Interviewer: The target is a DUF6998 domain-containing protein from Alphaproteobacteria, possibly just one domain of it: MALKLSSKTNSQLLALIADCQNELRSRDVIQSANIVGDLAETYVCSALGLKRQGKSAKGVDAVGPDGTRYEIKGRRLTPWNKSRQLSALRGLDQKPFDVLAGVLFDERFQVQRAALIPYQVVRKRAGPMPRVNAHRFLLKDIVWDMPGVIDITDNVRKAEQAL

The starting design is a 63-residue minibinder: MSASSDDDREWARELQAFAPEALRDPKKGRRLVGLLEDAIEEAEDPEMRRRFEAILREFRRRR

In silico complex, binder last:
């Protein structure tokens, strides 16, 4: 049944947003207001069998069975904002993770592309953000061509489909 | 529409703001040069390529 959005008031649309988010939260697909970041964590952890480390402000997002530490970042690409910038990487020079898992989503939240990026590739390409104590990383397509980067698009898409 | 143009404008601003610190620290200087060389090679917009080139020329002139 098609949802007729044009007939709804702003209040009705906001209520639908809230209802959809609550349902996704009840399924443990998301855990916060950061839908894109939560989806990336959920899908990557399912795809790779990672143990999520909780929402503590310290430490990485997940750890693999072999102890590999994963930072997980998602980016939604839309017609009005096609930026490849991932959220800021704090303390990068102290090697806070071994691998960055980056996930690109399309406008409708479907997985477009995903990569496992070794810390050394991230450190080399990330630039300082002078006004904050962090680094900026742009998840450009060329990153998939870099030595040591693993394309996990299919693994992440399978996890997406299983949910 | 070119996501790389918007990203490049912000990147150029960030790298230019980093330059004073990079002038004072040779290791950061080498890092800034590497970041600018990558940005020049990867820029799809000729205007942005010229912008990165200008930042690199000015940095090298002052180093």
């Amino acid at each position: 049944m098609a949802l007729k959005l044009s007939s709804k008031t702003n209040s009705q649309l906001l209520a639908l947003i809230a209802d959809c988010q609550n349902e996704l939260r009840s399924r443990d697909v998301i855990q916060s207001a950061n839908i894109v970041g939560d989806l990336a964590e959920t899908y990557v952890c399912s795809a790779l069998g990672l143990k999520r480390q909780g929402k503590s402000a310290k430490g990485v997002d997940a750890v693999g069975p072999d102890g590999t530490r994963y930072e997980i970042k998602g980016r939604r690409l839309t017609p009005w904002n096609k930026s490849r910038q991932l959220s800021a990487l704090r303390g990068l020079d102290q090697k806070p993770f071994d691998v960055l898992a980056g996930v690109l989503f399309d406008e409708r939240f479907q997985v477009q592309r995903a990569a496992l990026i070794p810390y050394q590739v991230v450190r080399k390409r990330a630039g300082p953000m002078p006004r904050v104590n962090a680094h900026r990383f742009l998840l450009k397509d060329i990153v998939w061509d870099m030595p040591g980067v693993i394309d996990i698009t299919d693994n992440v898409r399978k996890a997406e489909q299983a949910l | 529409m070119s996501a790389s143009s918007d990203d490049d404008r912000e990147w150029a601003r960030e790298l230019q703001a980093f330059a004073p610190e990079a002038l004072r620290d040779p290791k950061k200087g080498r890092r800034l040069v590497g970041l600018l060389e990558d940005a020049i090679e990867e820029a799809e917009d000729p205007e942005m390529r010229r912008r990165f080139e200008a930042i690199l020329r000015e940095f090298r002139r002052r180093r």

Where do they meet?

Designer: Two binder helices lie against a target surface that includes a loop around Ser83 and a stretch from Arg123 to Ile142. That stretch mixes positively charged side chains with nonpolar ones such as Pro128 and Leu138. All the structures and outcomes here are computed predictions, and none is a measurement.

Interviewer: With the starting design as the baseline, what do Asp7Glu and Phe18Leu do to the binder?

Designer: They bring a large predicted loss. In helix 1, Asp7 hydrogen-bonds to the target's Ser83 and the backbone of Arg84, and rests against Leu138, while Phe18 lies on the target's Pro128. Glutamate may overreach and leucine may cover the proline less well, but the new design has no reliable placement in which to check either idea.

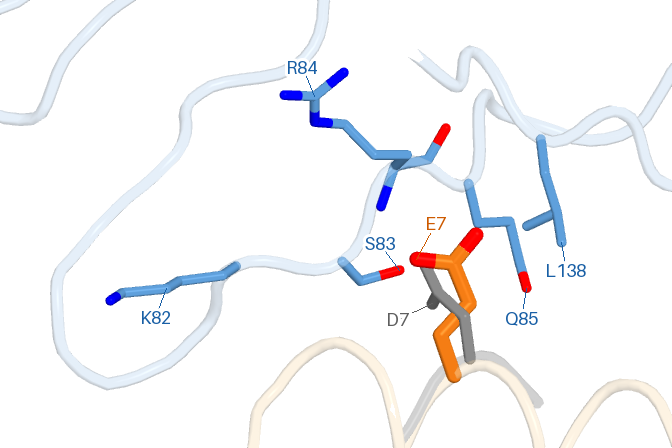
Asp7Glu, overlaid on the baseline pose near target Ser83, Arg84 and Leu138, with the old side chain gray, the new one orange and target residues blue. Only one of the repeated predictions is pictured each time, with dashes for its possible hydrogen bonds; the text follows the consensus of the predictions, so the two can differ.

Interviewer: What about Glu14Ile with Glu42Tyr?

Designer: That design is predicted to bind worse. The binder's Glu14 forms a salt bridge with target Arg136, and Glu42, in helix 2, pairs with target Arg125 and Lys140 while touching Ile142. The new pose is uncertain, but neither replacement is charged, so lost charge pairing is a plausible cause.

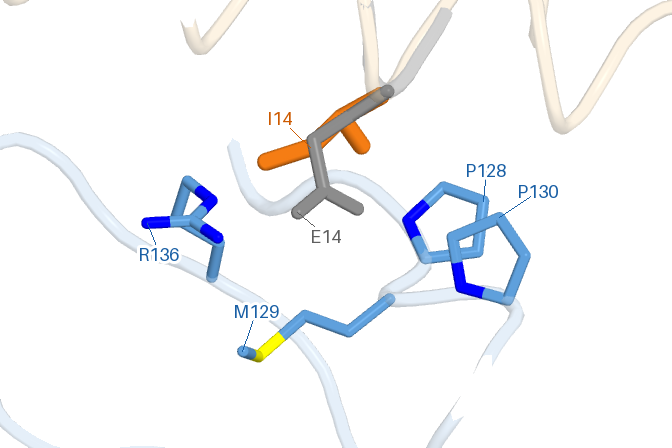
Glu14Ile, overlaid on the baseline pose near target Pro130 and Arg136.

Interviewer: And Asp7Glu with Glu42Asp?

Designer: It is a much poorer predicted binder, with no dependable pose. Both substitutions keep the negative charge, but one lengthens the reach toward target Ser83 and the other shortens it toward Arg125 and Lys140. I infer that distance matters at one or both positions.

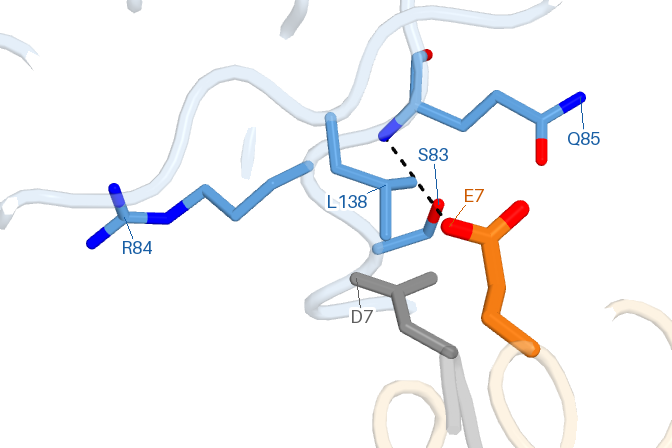
Asp7Glu beside target Ser83, Arg84 and Leu138.

Interviewer: How does Asp7Glu fare alongside Glu10Arg?

Designer: The pair is predicted to weaken binding greatly. The binder's Glu10 makes a salt bridge with target Arg136, so arginine would replace attraction with repulsion. However, the complex is unresolved, and Asp7Glu appears in two other large predicted losses, so I cannot single out the charge reversal.

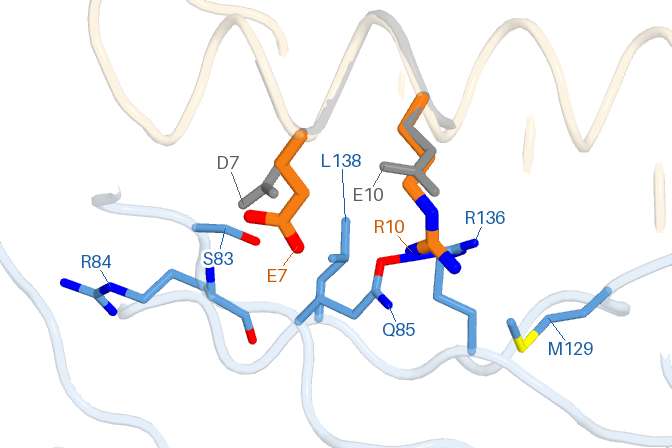
Asp7Glu and Glu10Arg, overlaid on the baseline pose near target Ser83, Arg84 and Arg136.

Interviewer: What happens with Glu14Asp and Phe18Tyr?

Designer: They give a large predicted gain, and this design becomes the baseline. Asp14 keeps the salt bridge to target Arg136, and now nestles against Pro130 instead of along the arginine. Tyr18 still covers target Pro128, a surface that suits aromatic rings, and the binder's Trp11 picks up contact with target Ala126. Helix 1 may sit more snugly, though the two substitutions cannot be credited separately.

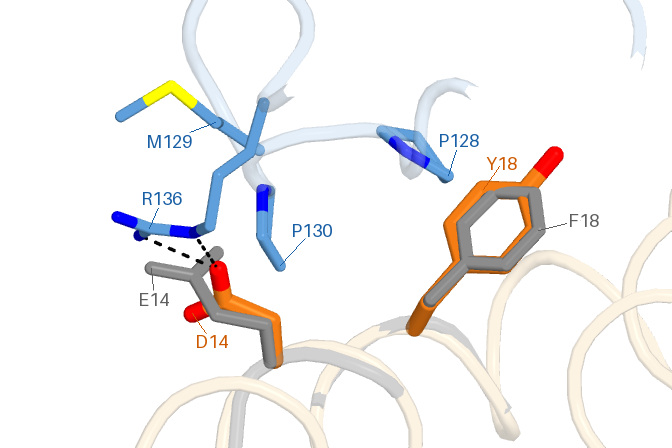
Glu14Asp and Phe18Tyr with target Pro128, Pro130 and Arg136.

Interviewer: Then Tyr18Arg and Glu42Pro?

Designer: Predicted binding is far worse, and no trustworthy pose emerges. Arginine removes the ring over target Pro128 and brings positive charge to an already positive surface. Proline cannot pair with target Arg125 or Lys140, and it tends to disrupt helices. Either could be responsible.

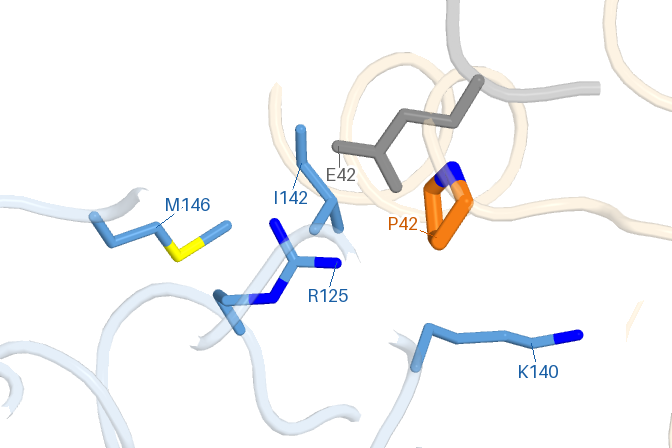
Glu42Pro near target Arg125, Lys140 and Ile142.

Interviewer: What do Asp7Phe and Glu10Lys do?

Designer: They are predicted to diminish binding sharply. Phenylalanine cannot make Asp7's side-chain hydrogen bonds to the target's Ser83 loop, and lysine puts a positive charge where Glu10 pairs with target Arg136. That is chemical inference, since the binder's position is uncertain.

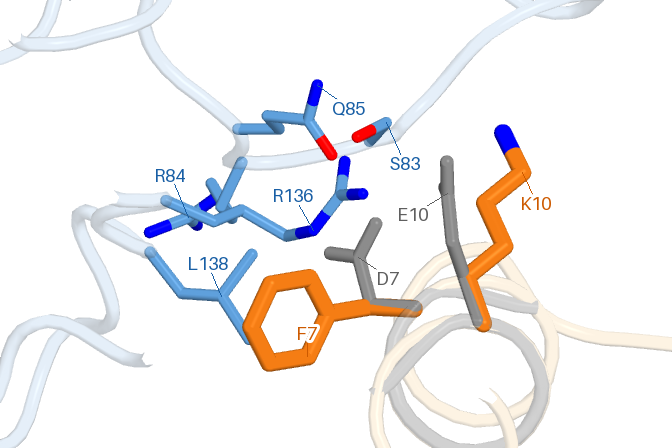
Asp7Phe and Glu10Lys, overlaid on the baseline pose near target Ser83, Arg84 and Arg136.

Interviewer: And Glu10Asp with Tyr18Met?

Designer: Together they cause a large predicted loss. Asp10 only grazes target Arg136, apparently too short to keep the salt bridge. Met18 still touches target Pro128, but a flexible chain may fit it less well than a flat ring. Both could contribute.

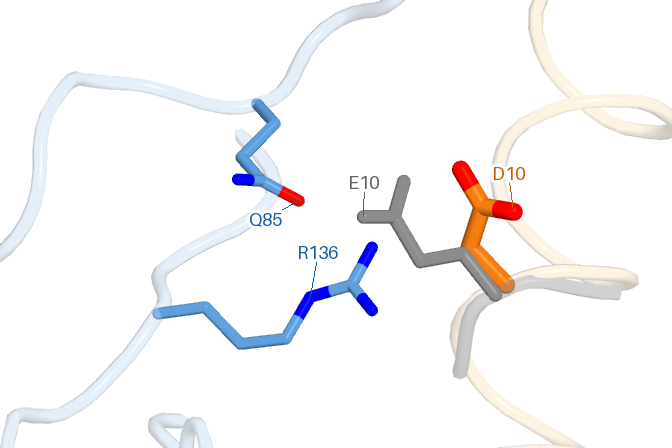
Glu10Asp near target Gln85 and Arg136.

Interviewer: How about Arg31Tyr and Arg63Gln?

Designer: This is a better predicted binder, and both substitutions carry forward. In helix 2, Arg31 hydrogen-bonds to the target backbone at Arg123 and Ala126, but holds its charge close to that of Arg123. Tyr31 removes the like-charge pairing, keeps the bond to Ala126 and lies against both Arg123 and Pro128. Position 63, at the binder's end, has no lasting target contact either way. Tyr31 is therefore the likelier cause, although it is not tested alone.

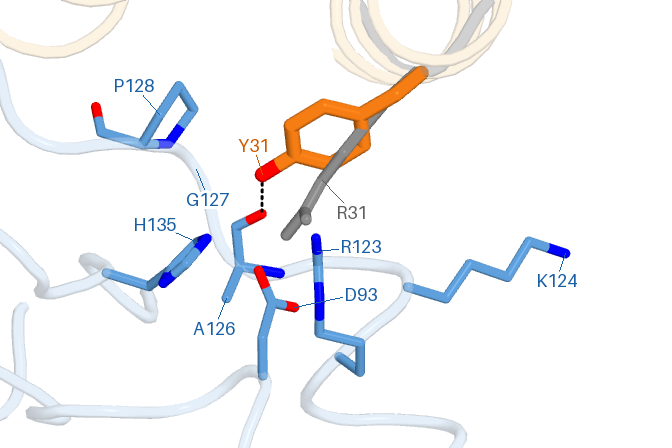
Arg31Tyr with target Arg123, Ala126 and Pro128.

Interviewer: What comes of Asp6Asn and Trp11Met?

Designer: They are predicted to boost binding, giving a new baseline. In helix 1, Trp11 spans target Ala126, Gly127, Arg136 and Leu138, whereas Met11 keeps only Leu138. The binder's Leu15 now reaches target Pro128, and Glu10 stops resting along Arg136 but retains the salt bridge. Position 6 makes no consistent contact before or after. A slimmer side chain at 11 might let the helix settle differently, but the contacts do not clearly explain the gain.

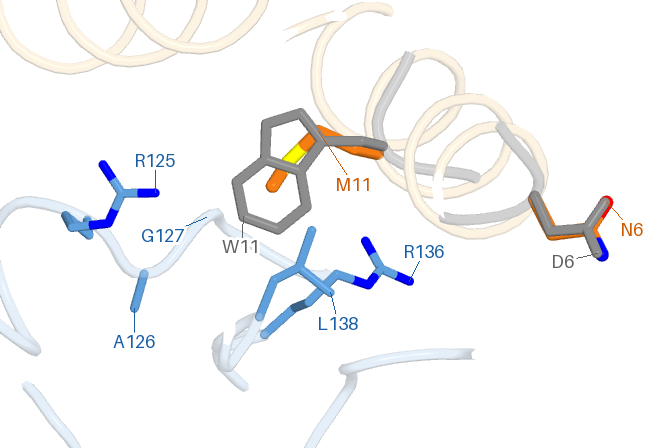
Trp11Met and Asp6Asn, with target Ala126, Gly127, Arg136 and Leu138.

Interviewer: What about Asp7Ser with Asp38Glu?

Designer: The result is a large predicted loss, without a credible pose. Serine can hydrogen-bond, but it lacks Asp7's charge and reach toward target Ser83 and Arg84. Asp38, in helix 2, only brushes target Arg125, so there seems to be more to lose at position 7.

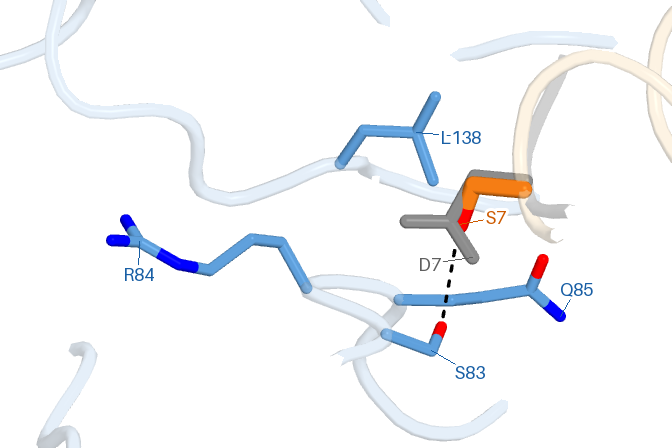
Asp7Ser near target Ser83, Arg84 and Leu138.

Interviewer: And Leu35Glu with Glu42Phe?

Designer: That design is predicted to bind much worse. Leu35, in helix 2, sits against target Arg125 and Gly127, and glutamate there might bury a charge at a nonpolar contact. Phe42 cannot form the salt bridges to target Arg125 and Lys140. With the pose undetermined, both explanations stay open.

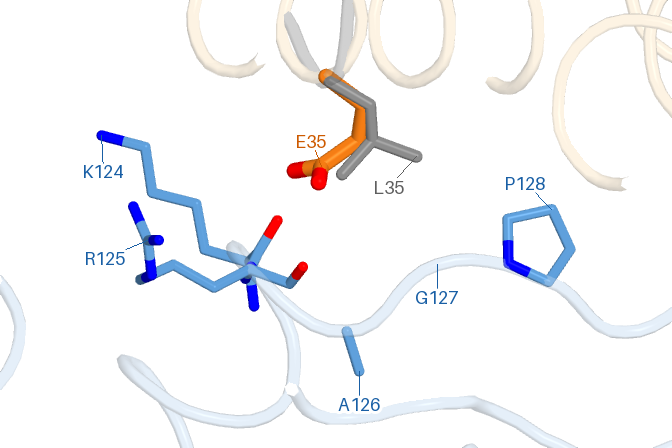
Leu35Glu, overlaid on the baseline pose near target Arg125 and Gly127.

Interviewer: How do Ala17Met and Tyr18Asn fare?

Designer: They are predicted to weaken binding substantially. In this baseline, Tyr18 covers target Pro128 and Pro130, and Ala17 just skims Pro130. Small, polar asparagine probably covers the prolines poorly, and methionine may crowd its neighbours, though no firm placement is available to show it.

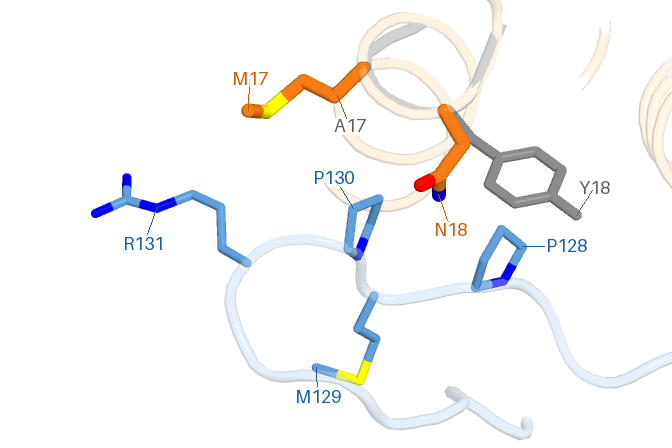
Tyr18Asn and Ala17Met, overlaid on the baseline pose near target Pro128 and Pro130.

Interviewer: What do Tyr31Leu and Asp38Glu do?

Designer: They make a poorer predicted binder. The baseline's Tyr31 hydrogen-bonds to target Arg123 and the Ala126 backbone, and lies against Arg123 and Pro128. Leu31 keeps only a faint touch on Arg123. Glu38 gains a salt bridge with target Arg125, which apparently does not compensate. Since Glu38 allows a defined pose here, Asp7Ser looks the likelier problem in their earlier pairing.

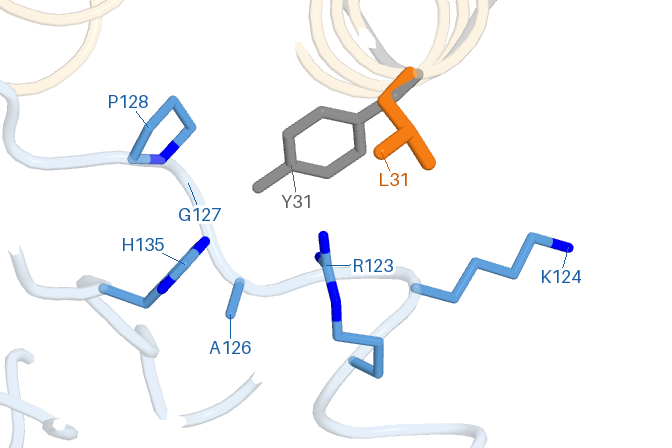
Tyr31Leu with target Arg123, Ala126 and Pro128.

Interviewer: And Ala3Ser with Asp14Glu?

Designer: A large predicted loss follows. Glu14 still pairs with target Arg136 but loses Asp14's contact with Pro130. The binder shifts, and its Tyr31 no longer rests on target Arg123. Position 3 has no stable contact in either design, so I suspect the extra length at 14, consistent with the earlier predicted gain that includes Glu14Asp.

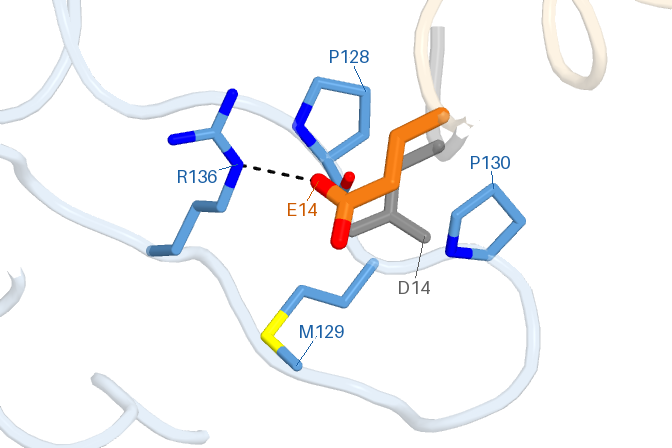
Asp14Glu with target Pro130 and Arg136.

Interviewer: What about Asp7Leu and Tyr18Thr?

Designer: These are predicted to diminish binding greatly, and the pose is again unreliable. Leucine is close to aspartate in shape but cannot make its side-chain hydrogen bonds to the target's Ser83 loop. Threonine offers little surface for target Pro128 and Pro130. Either change could account for the loss.

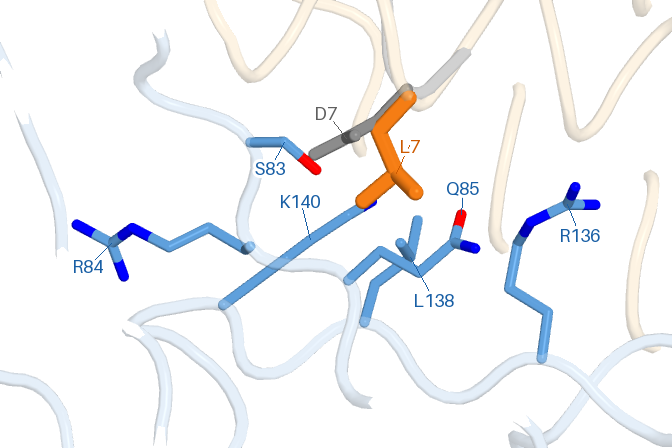
Asp7Leu, overlaid on the baseline pose near target Ser83, Arg84 and Leu138.

Interviewer: Which design comes out best overall?

Designer: The one carrying Asp6Asn, Trp11Met, Glu14Asp, Phe18Tyr, Arg31Tyr and Arg63Gln. It is predicted to bind far better than the start, with a confidently modelled interface. Its sequence is: MSASSNDDREMARDLQAYAPEALRDPKKGRYLVGLLEDAIEEAEDPEMRRRFEAILREFRRRQ

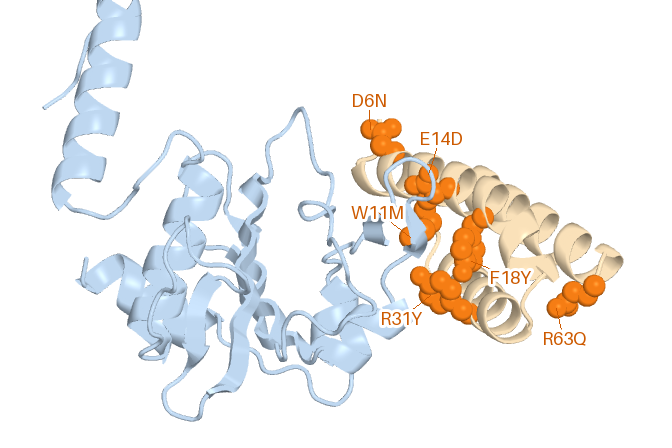
The whole final complex, with the target pale blue, the binder pale orange and the side chains that differ from the start as orange spheres.

Interviewer: So what does this target want from a binder?

Designer: The predictions favor acids of particular lengths: Asp7 at the target's Ser83 loop, Glu10 and Asp14 at target Arg136, and Glu42 at target Arg125 and Lys140. They also favor tyrosines, with Tyr18 over the target's Pro128 and Pro130, and Tyr31 against its Arg123, Ala126 and Pro128. The binder's Met11, Leu15 and Leu35 supply nonpolar contact with target Leu138, Pro128 and the Arg125 to Gly127 segment, respectively.

Because substitutions come in pairs, each preference is an inference. Still, the predictions argue against replacing Asp7 or Glu42, even with the other acid, and against shortening Glu10, lengthening Asp14, removing either aromatic ring or charging position 35. They also favor keeping positive side chains away from the target's arginines.